The target was the ubiquitin-like domain of rat small ubiquitin-related modifier 3 (SUMO3), a protein that cells attach to other proteins to regulate them. The site considered here spanned part of its β-sheet, an adjoining helix and nearby loops.

Target sequence: DHINLKVAGQDGSVVQFKIKRHTPLSKLMKAYCERQGLSMRQIRFRFDGQPINETDTPAQLEMEDEDTIDVFQQQTGG

The starting design, an 81-residue minibinder, had no reliably predicted position on the target.

Starting sequence: ETELERLLREAGIPSYTPERLNELVALFREDFKNYEGPVDENGRRFGYIPKSQYQLFKAVKQRRRQLRRERRRERERRRHQ

The predicted pose of the binder on its target:
Amino acid sequence: DHINLKVAGQDGSVVQFKIKRHTPLSKLMKAYCERQGLSMRQIRFRFDGQPINETDTPAQLEMEDEDTIDVFQQQTGG
Amino acid sequence: ETELERLLREAGIPSYTPERLNELVALFREDFKNYEGPVDENGRRFGYIPKSQYQLFKAVKQRRRQLRRERRRERERRRHQ
Repeated sequence: DHINLKVAGQDGSVVQFKIKRHTPLSKLMKAYCERQGLSMRQIRFRFDGQPINETDTPAQLEMEDEDTIDVFQQQTGG
Repeated sequence: ETELERLLREAGIPSYTPERLNELVALFREDFKNYEGPVDENGRRFGYIPKSQYQLFKAVKQRRRQLRRERRRERERRRHQ
């Protein structure tokens, strides 16, 4: 019912979260930011090289147990 | 040569099929549960699992998802014929 997802930062950090397949990933992203003391505006989350939208769920992205979400510094055009 | 193909070659796995990808995912999942025990606030992880194997695991899962999506598109194409 739940799957384990890893959130990997560019500094080599990994934080694990459990989440239901149909729960929006925004919940995980918010929890990650709170745990790490980061702002959602300052970072981006990607899965399989693609940005994760706030309404995406693990089921919609076909995520499986032990999949990895990558965190990157937000690259702004300005 | 793709990054997946290079990683497979370096790991001694010269080719793959969808069935082999499933087997690899299962093996890596068990290994990386122990390897990723865990990266804590200090960034510690099991250091004896090479980084390339972790990248291989990610690449294998990505390829398996890609193949699943391609099969879905093929089924949809056949429905419209």

All structures and changes in binding described here were predicted, and none was measured. Each step mutated the binder and compared it with the baseline, the best design up to that point.

## Step 1: R29Q and K33F

R29Q and K33F, in the binder's second helix, scored below the starting design. They removed two positive charges, but neither design had a dependable pose from which to explain the result.

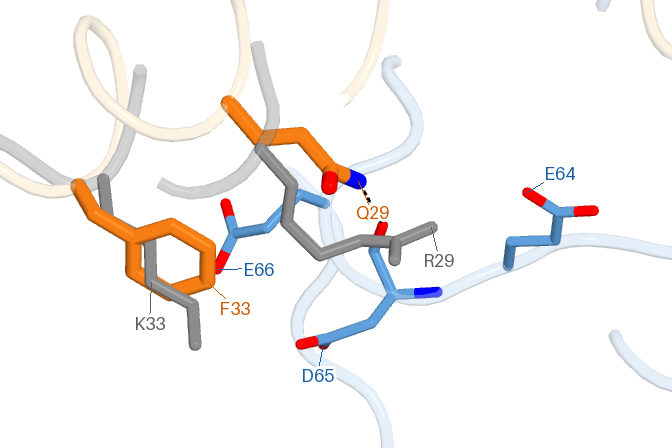
R29Q and K33F with target Glu64, Asp65 and Glu66, showing old side chains in gray, new ones in orange and target residues in blue. Here and below, any dashes link polar atoms that lie close in one sampled model; some don't hold up in repeat predictions, and the text doesn't count them.

## Step 2: Y54F, K61E and R69H

Three mutations in the third helix, Y54F, K61E and R69H, scored below the baseline. Together they removed a hydroxyl and made the helix less positive. Placement remained uncertain, and their effects could not be separated.

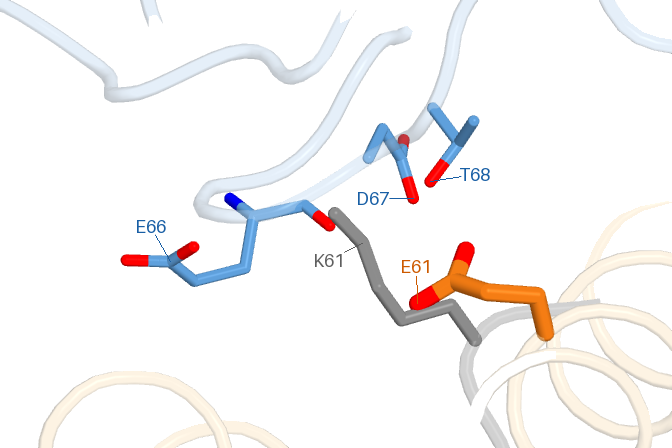
K61E with target Glu66, Asp67 and Thr68, the old binder overlaid on the new pose.

## Step 3: R29N, R64H and R65F

With R29N in the second helix and R64H and R65F in the third, the binder scored below the baseline. Three arginines were gone, and there were still no trustworthy contacts to compare.

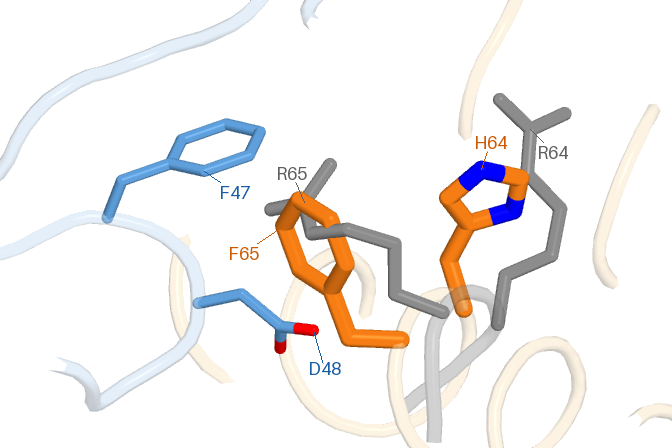
R65F and R64H with target Phe47 and Asp48, the old binder overlaid on the new pose.

## Step 4: Q62R

Q62R scored about level with the baseline and was not kept. An extra positive charge on the third helix was not enough to settle the binder in one place.

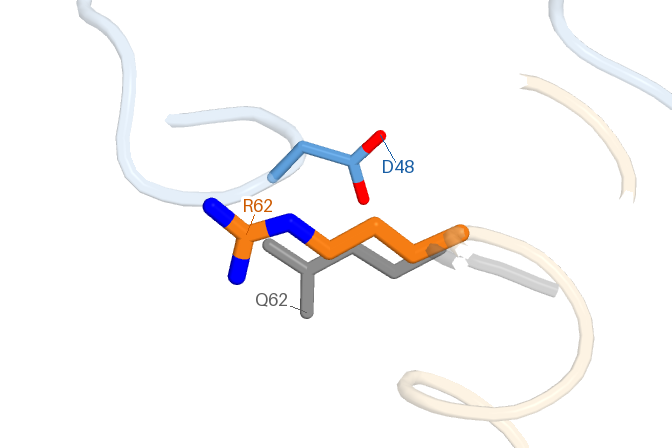
Q62R with target Asp48.

## Step 5: Q62G and R64M

The third-helix pair Q62G and R64M scored below the starting design, which remained the baseline. Glycine tends to weaken helices and methionine lacks arginine's charge, but without a defined interface either explanation was conjecture.

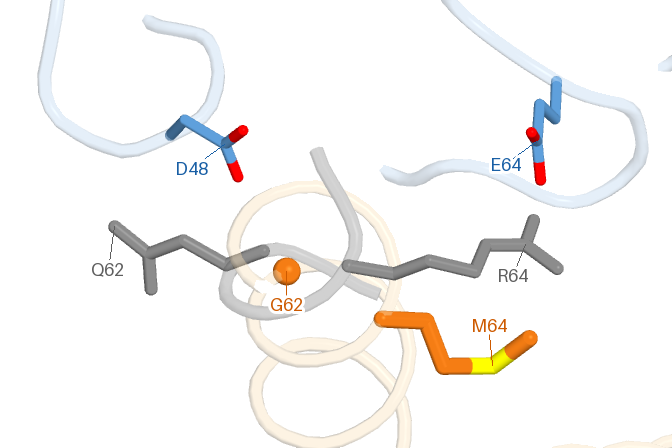
Q62G and R64M with target Asp48 and Glu64.

## Step 6: F32I and G47L

F32I in the second helix and G47L in a loop scored far above the baseline, and both were carried forward. A well-defined pose appeared. Binder Leu47 rested against target Lys6 and Val14 and formed a backbone-to-backbone hydrogen bond with target Gly12. Leucine offered this strand a nonpolar surface that glycine lacked. Binder Ile32 made no consistent contact, and this step alone could not divide the credit.

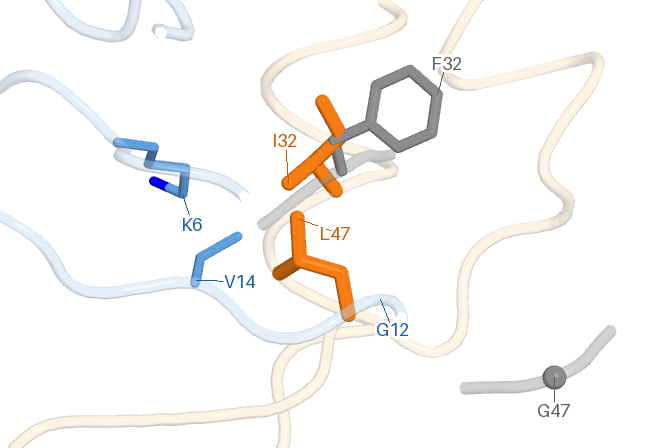
G47L and F32I with target Lys6, Gly12 and Val14, the old binder overlaid on the new pose.

## Step 7: I32F

The reversion I32F scored below the new baseline. Neither side chain held a contact with the target, yet binder Leu47 lost its hydrogen bond to target Gly12. Isoleucine therefore contributed, perhaps through the binder's internal packing, and was retained.

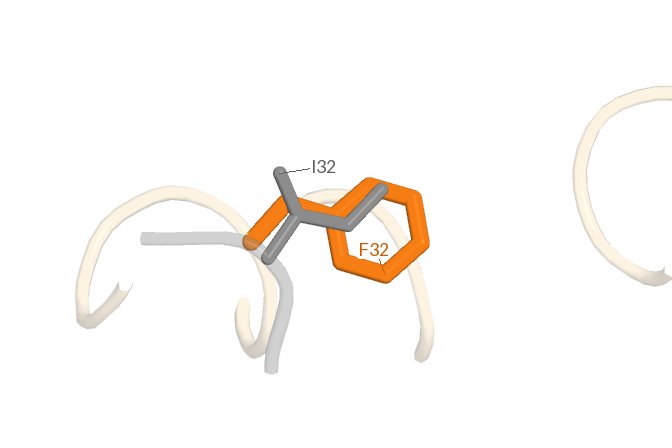
I32F, with no target residue near enough to be drawn.

## Step 8: K58Q

K58Q, in the third helix, scored far below the baseline. Binder Lys58 had lain against target Thr68 and formed a salt bridge with Asp70, whereas neutral glutamine only hydrogen-bonded to Thr68. Binder Tyr54 also lost its packing on that threonine, and binder Lys61 its hydrogen bond to the target's Asp65 backbone. The charge pair seemed to anchor this stretch of helix.

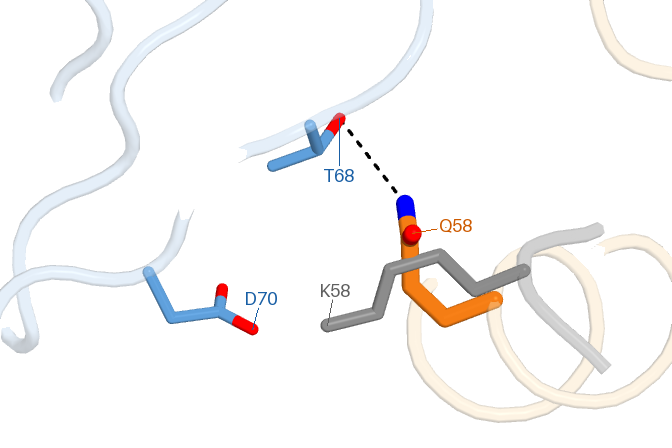
K58Q with target Thr68 and Asp70.

## Step 9: L47H

The loop mutation L47H scored far below the baseline. Histidine still touched target Val14 but gave up leucine's contacts with Lys6 and Gly12. Binder Arg45 also came away from Val14, although binder Lys61 gained packing on target Asp67. A flat, polar ring apparently fitted this patch less well than an aliphatic branch.

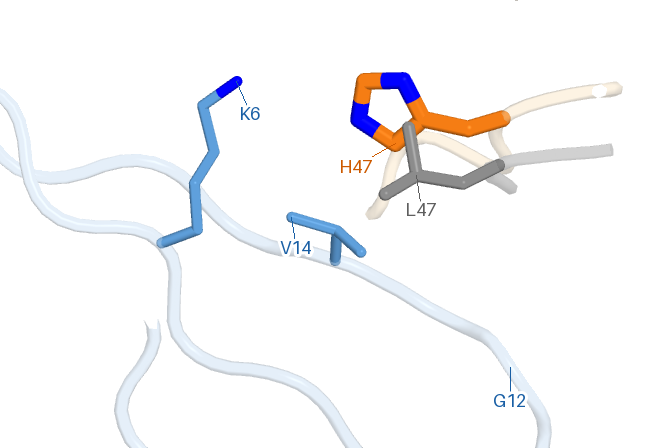
L47H with target Lys6, Gly12 and Val14.

## Step 10: R44N

With R44N in its first strand, the binder scored far below the baseline, and its placement became uncertain. Binder Arg44 had formed a salt bridge with target Asp11 while lying against Val15 and Gln36. Short, neutral asparagine probably lacked both the reach and the charge to replace it.

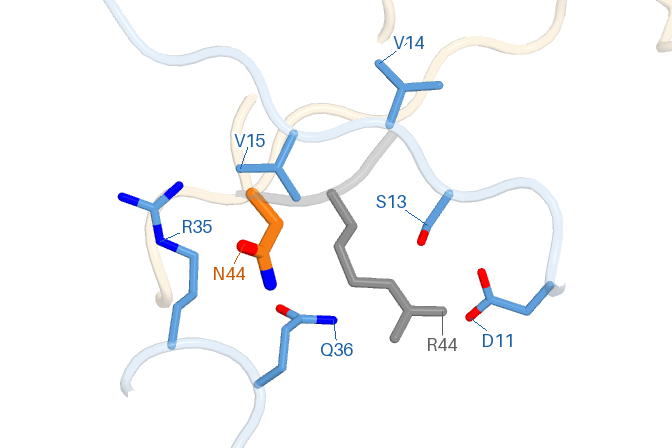
R44N with target Asp11, Val15 and Gln36 among the surrounding residues.

## Step 11: R29Q

On its own, R29Q scored above the baseline and was adopted. Binder Arg29 had hydrogen-bonded to the backbone of target Asp65, while glutamine only grazed Asp65 and Glu66. These contacts did not explain the gain. The same mutation had scored below the start in step 1, but alongside K33F and in a different background.

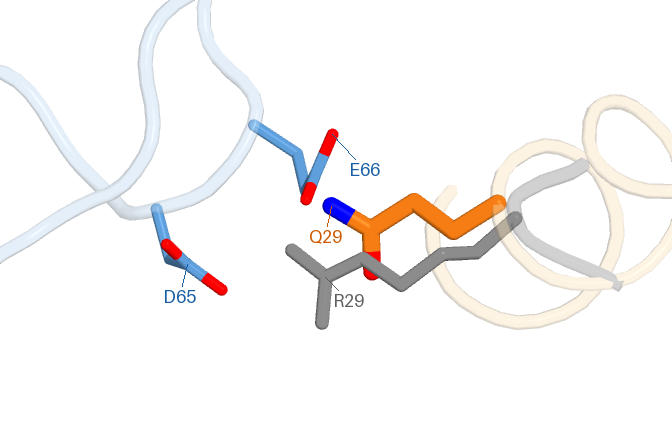
R29Q with target Asp65 and Glu66.

## Step 12: R44T, K58L and E74R

The combination of R44T, K58L and E74R scored far below the baseline. Like the arginine it replaced, binder Thr44 touched target Val15 and hydrogen-bonded to Gln36, but its packing shifted from Gln36 to Ser13. Binder Leu58 lost the Thr68 contact and the Asp70 salt bridge, merely brushing that target aspartate. Binder position 74, in the third helix, had no lasting contact either way. Step 8 made the missing lysine a plausible cause, though not necessarily the only one.

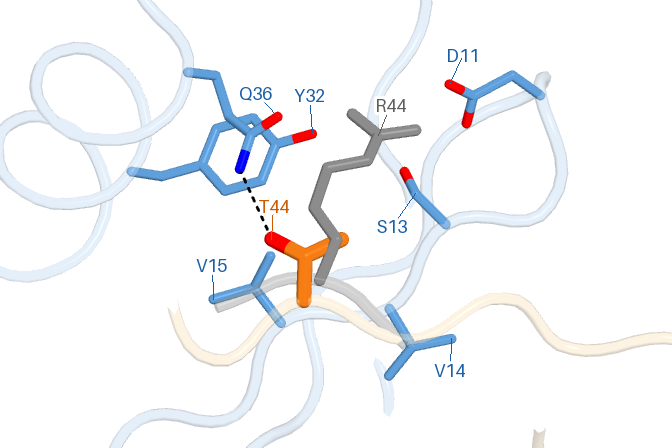
R44T with target Ser13, Val15 and Gln36 among the surrounding residues.

## Step 13: Y35F, F57Y and V60L

Y35F in the second helix, with F57Y and V60L in the third, scored above the baseline, and all three were kept. Binder Phe57 had only skimmed target Glu66, whereas tyrosine hydrogen-bonded to its backbone, presumably through the added hydroxyl. Binder Gln29 now packed against Glu66 too. Binder positions 35 and 60 stayed out of regular contact, and no single mutation could be credited. The bond between binder Leu47 and target Gly12 disappeared, suggesting that it was dispensable.

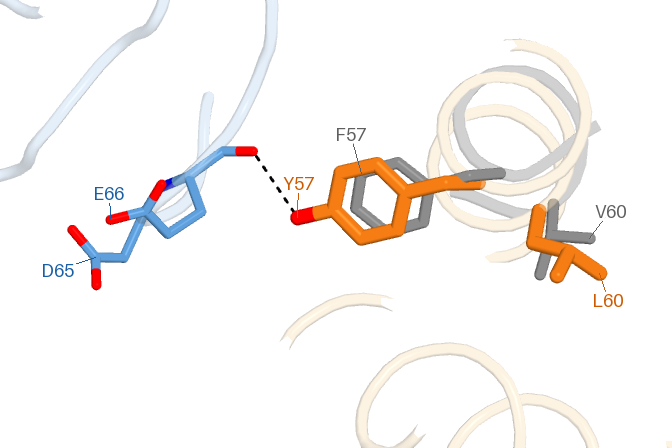
F57Y and V60L with target Asp65 and Glu66.

## Step 14: N34D and Q62L

Together, N34D and Q62L scored far below the baseline and left no dependable pose. Binder Asn34, in the second helix, had made no consistent contact, while binder Gln62 had rested on target Asp48. The pair added a negative charge and removed a polar group beside an acid, and this step could not distinguish those effects.

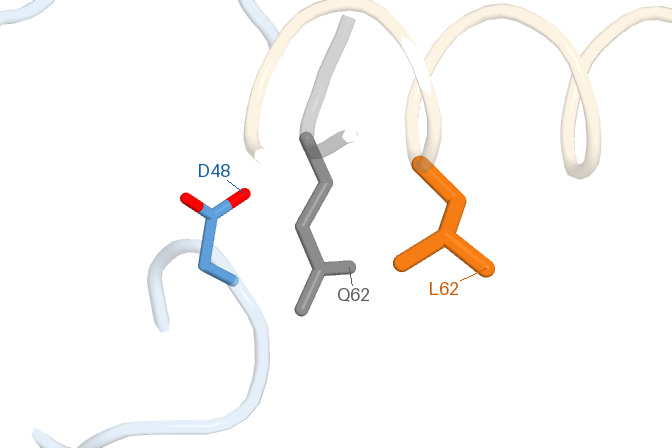
Q62L with target Asp48, the variant overlaid on the earlier pose.

## Step 15: Q29L and R69M

A variant carrying Q29L and R69M scored far below the baseline, with its position unresolved. Binder Gln29 had packed on target Glu66, and binder Arg69 had lain against target Glu62 in a salt bridge. Both replacements were nonpolar and probably poor partners for these acids.

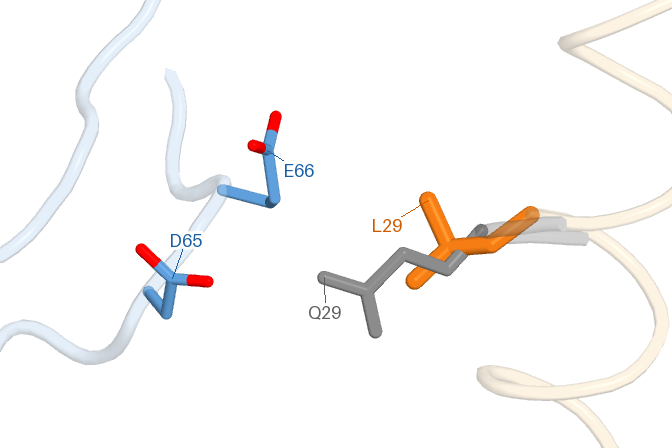
Q29L with target Asp65 and Glu66, the variant overlaid on the earlier pose.

## Step 16: Q62L

Q62L alone scored about the same as the baseline and was not adopted. Leucine rested on target Asp48 as glutamine had, although binder Arg69 lost its packing on target Glu62. This tolerance pointed to N34D, alone or in combination, as the cause of the drop in step 14.

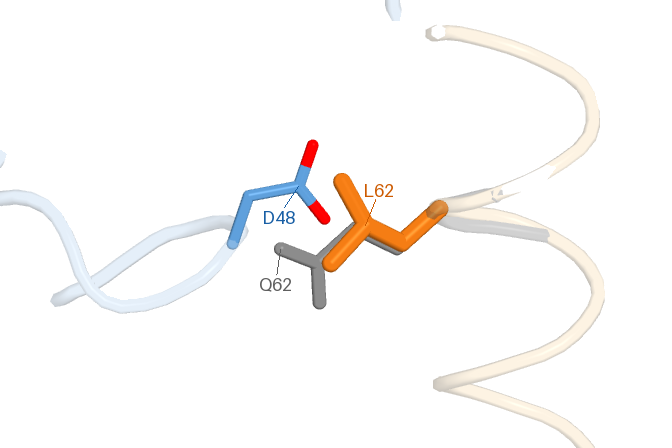
Q62L with target Asp48.

## Step 17: Y54K, K61P and R69M

Y54K, K61P and R69M, all in the third helix, scored far below the baseline, and no reliable pose remained. Binder Tyr54 had packed on and hydrogen-bonded to target Thr68. Binder Lys61 had formed a salt bridge with target Asp67 and hydrogen bonds to the backbone of Asp65 and Glu66. Proline could supply neither and probably distorted the helix, while methionine could not replace binder Arg69's salt bridge to target Glu62. Any of the three could have contributed.

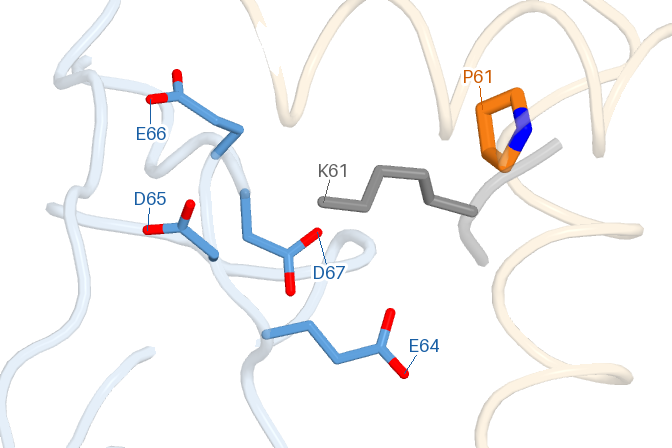
K61P with target Glu64, Asp65, Glu66 and Asp67, the variant overlaid on the earlier pose.

## What the target favored

The best design was that of step 13, carrying R29Q, F32I, Y35F, G47L, F57Y and V60L. It scored far above the start, and its interface was predicted with confidence.

Final sequence: ETELERLLREAGIPSYTPERLNELVALFQEDIKNFEGPVDENGRRFLYIPKSQYQLYKALKQRRRQLRRERRRERERRRHQ

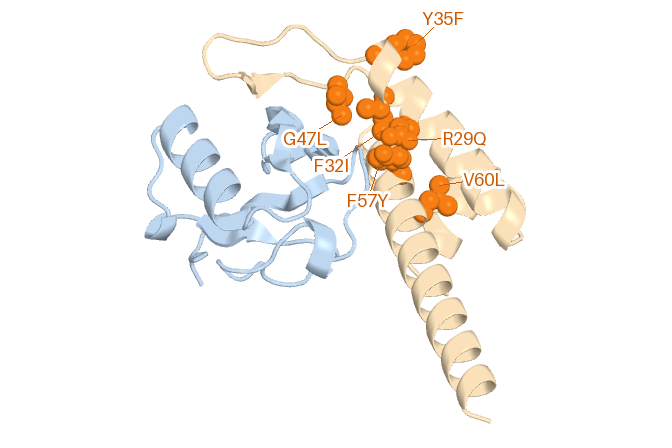
The final complex, with the target pale blue, the binder pale orange and side chains that differ from the start as orange spheres.

Along the target's strand, the predictions favored a long, positive side chain at binder position 44, reaching target Asp11, and aliphatic leucine at 47, covering target Val14. Between them, binder Arg45 paired its backbone with Val14, and binder Phe46 lay against target Gly12 and Ser13.

Across the target's acidic surface, they favored a basic helix, with the clearest evidence for binder Lys58 opposite target Asp70. Binder Lys61 and Arg65 paired with target Asp67, Arg64 and Arg68 with target Glu64, and Arg69 and Arg72 with target Glu62, though none of these was tested singly. Binder Tyr54 and Tyr57 added hydrogen bonds to target Thr68 and Glu66. Glutamine was preferred to arginine at binder position 29, and isoleucine to phenylalanine at 32, while 62 tolerated leucine.

The predictions argued against asparagine at binder position 44, histidine at 47 and a neutral residue at 58. Less directly, they discouraged aspartate at 34, proline within the basic helix, and nonpolar replacements for the side chains that formed its salt bridges.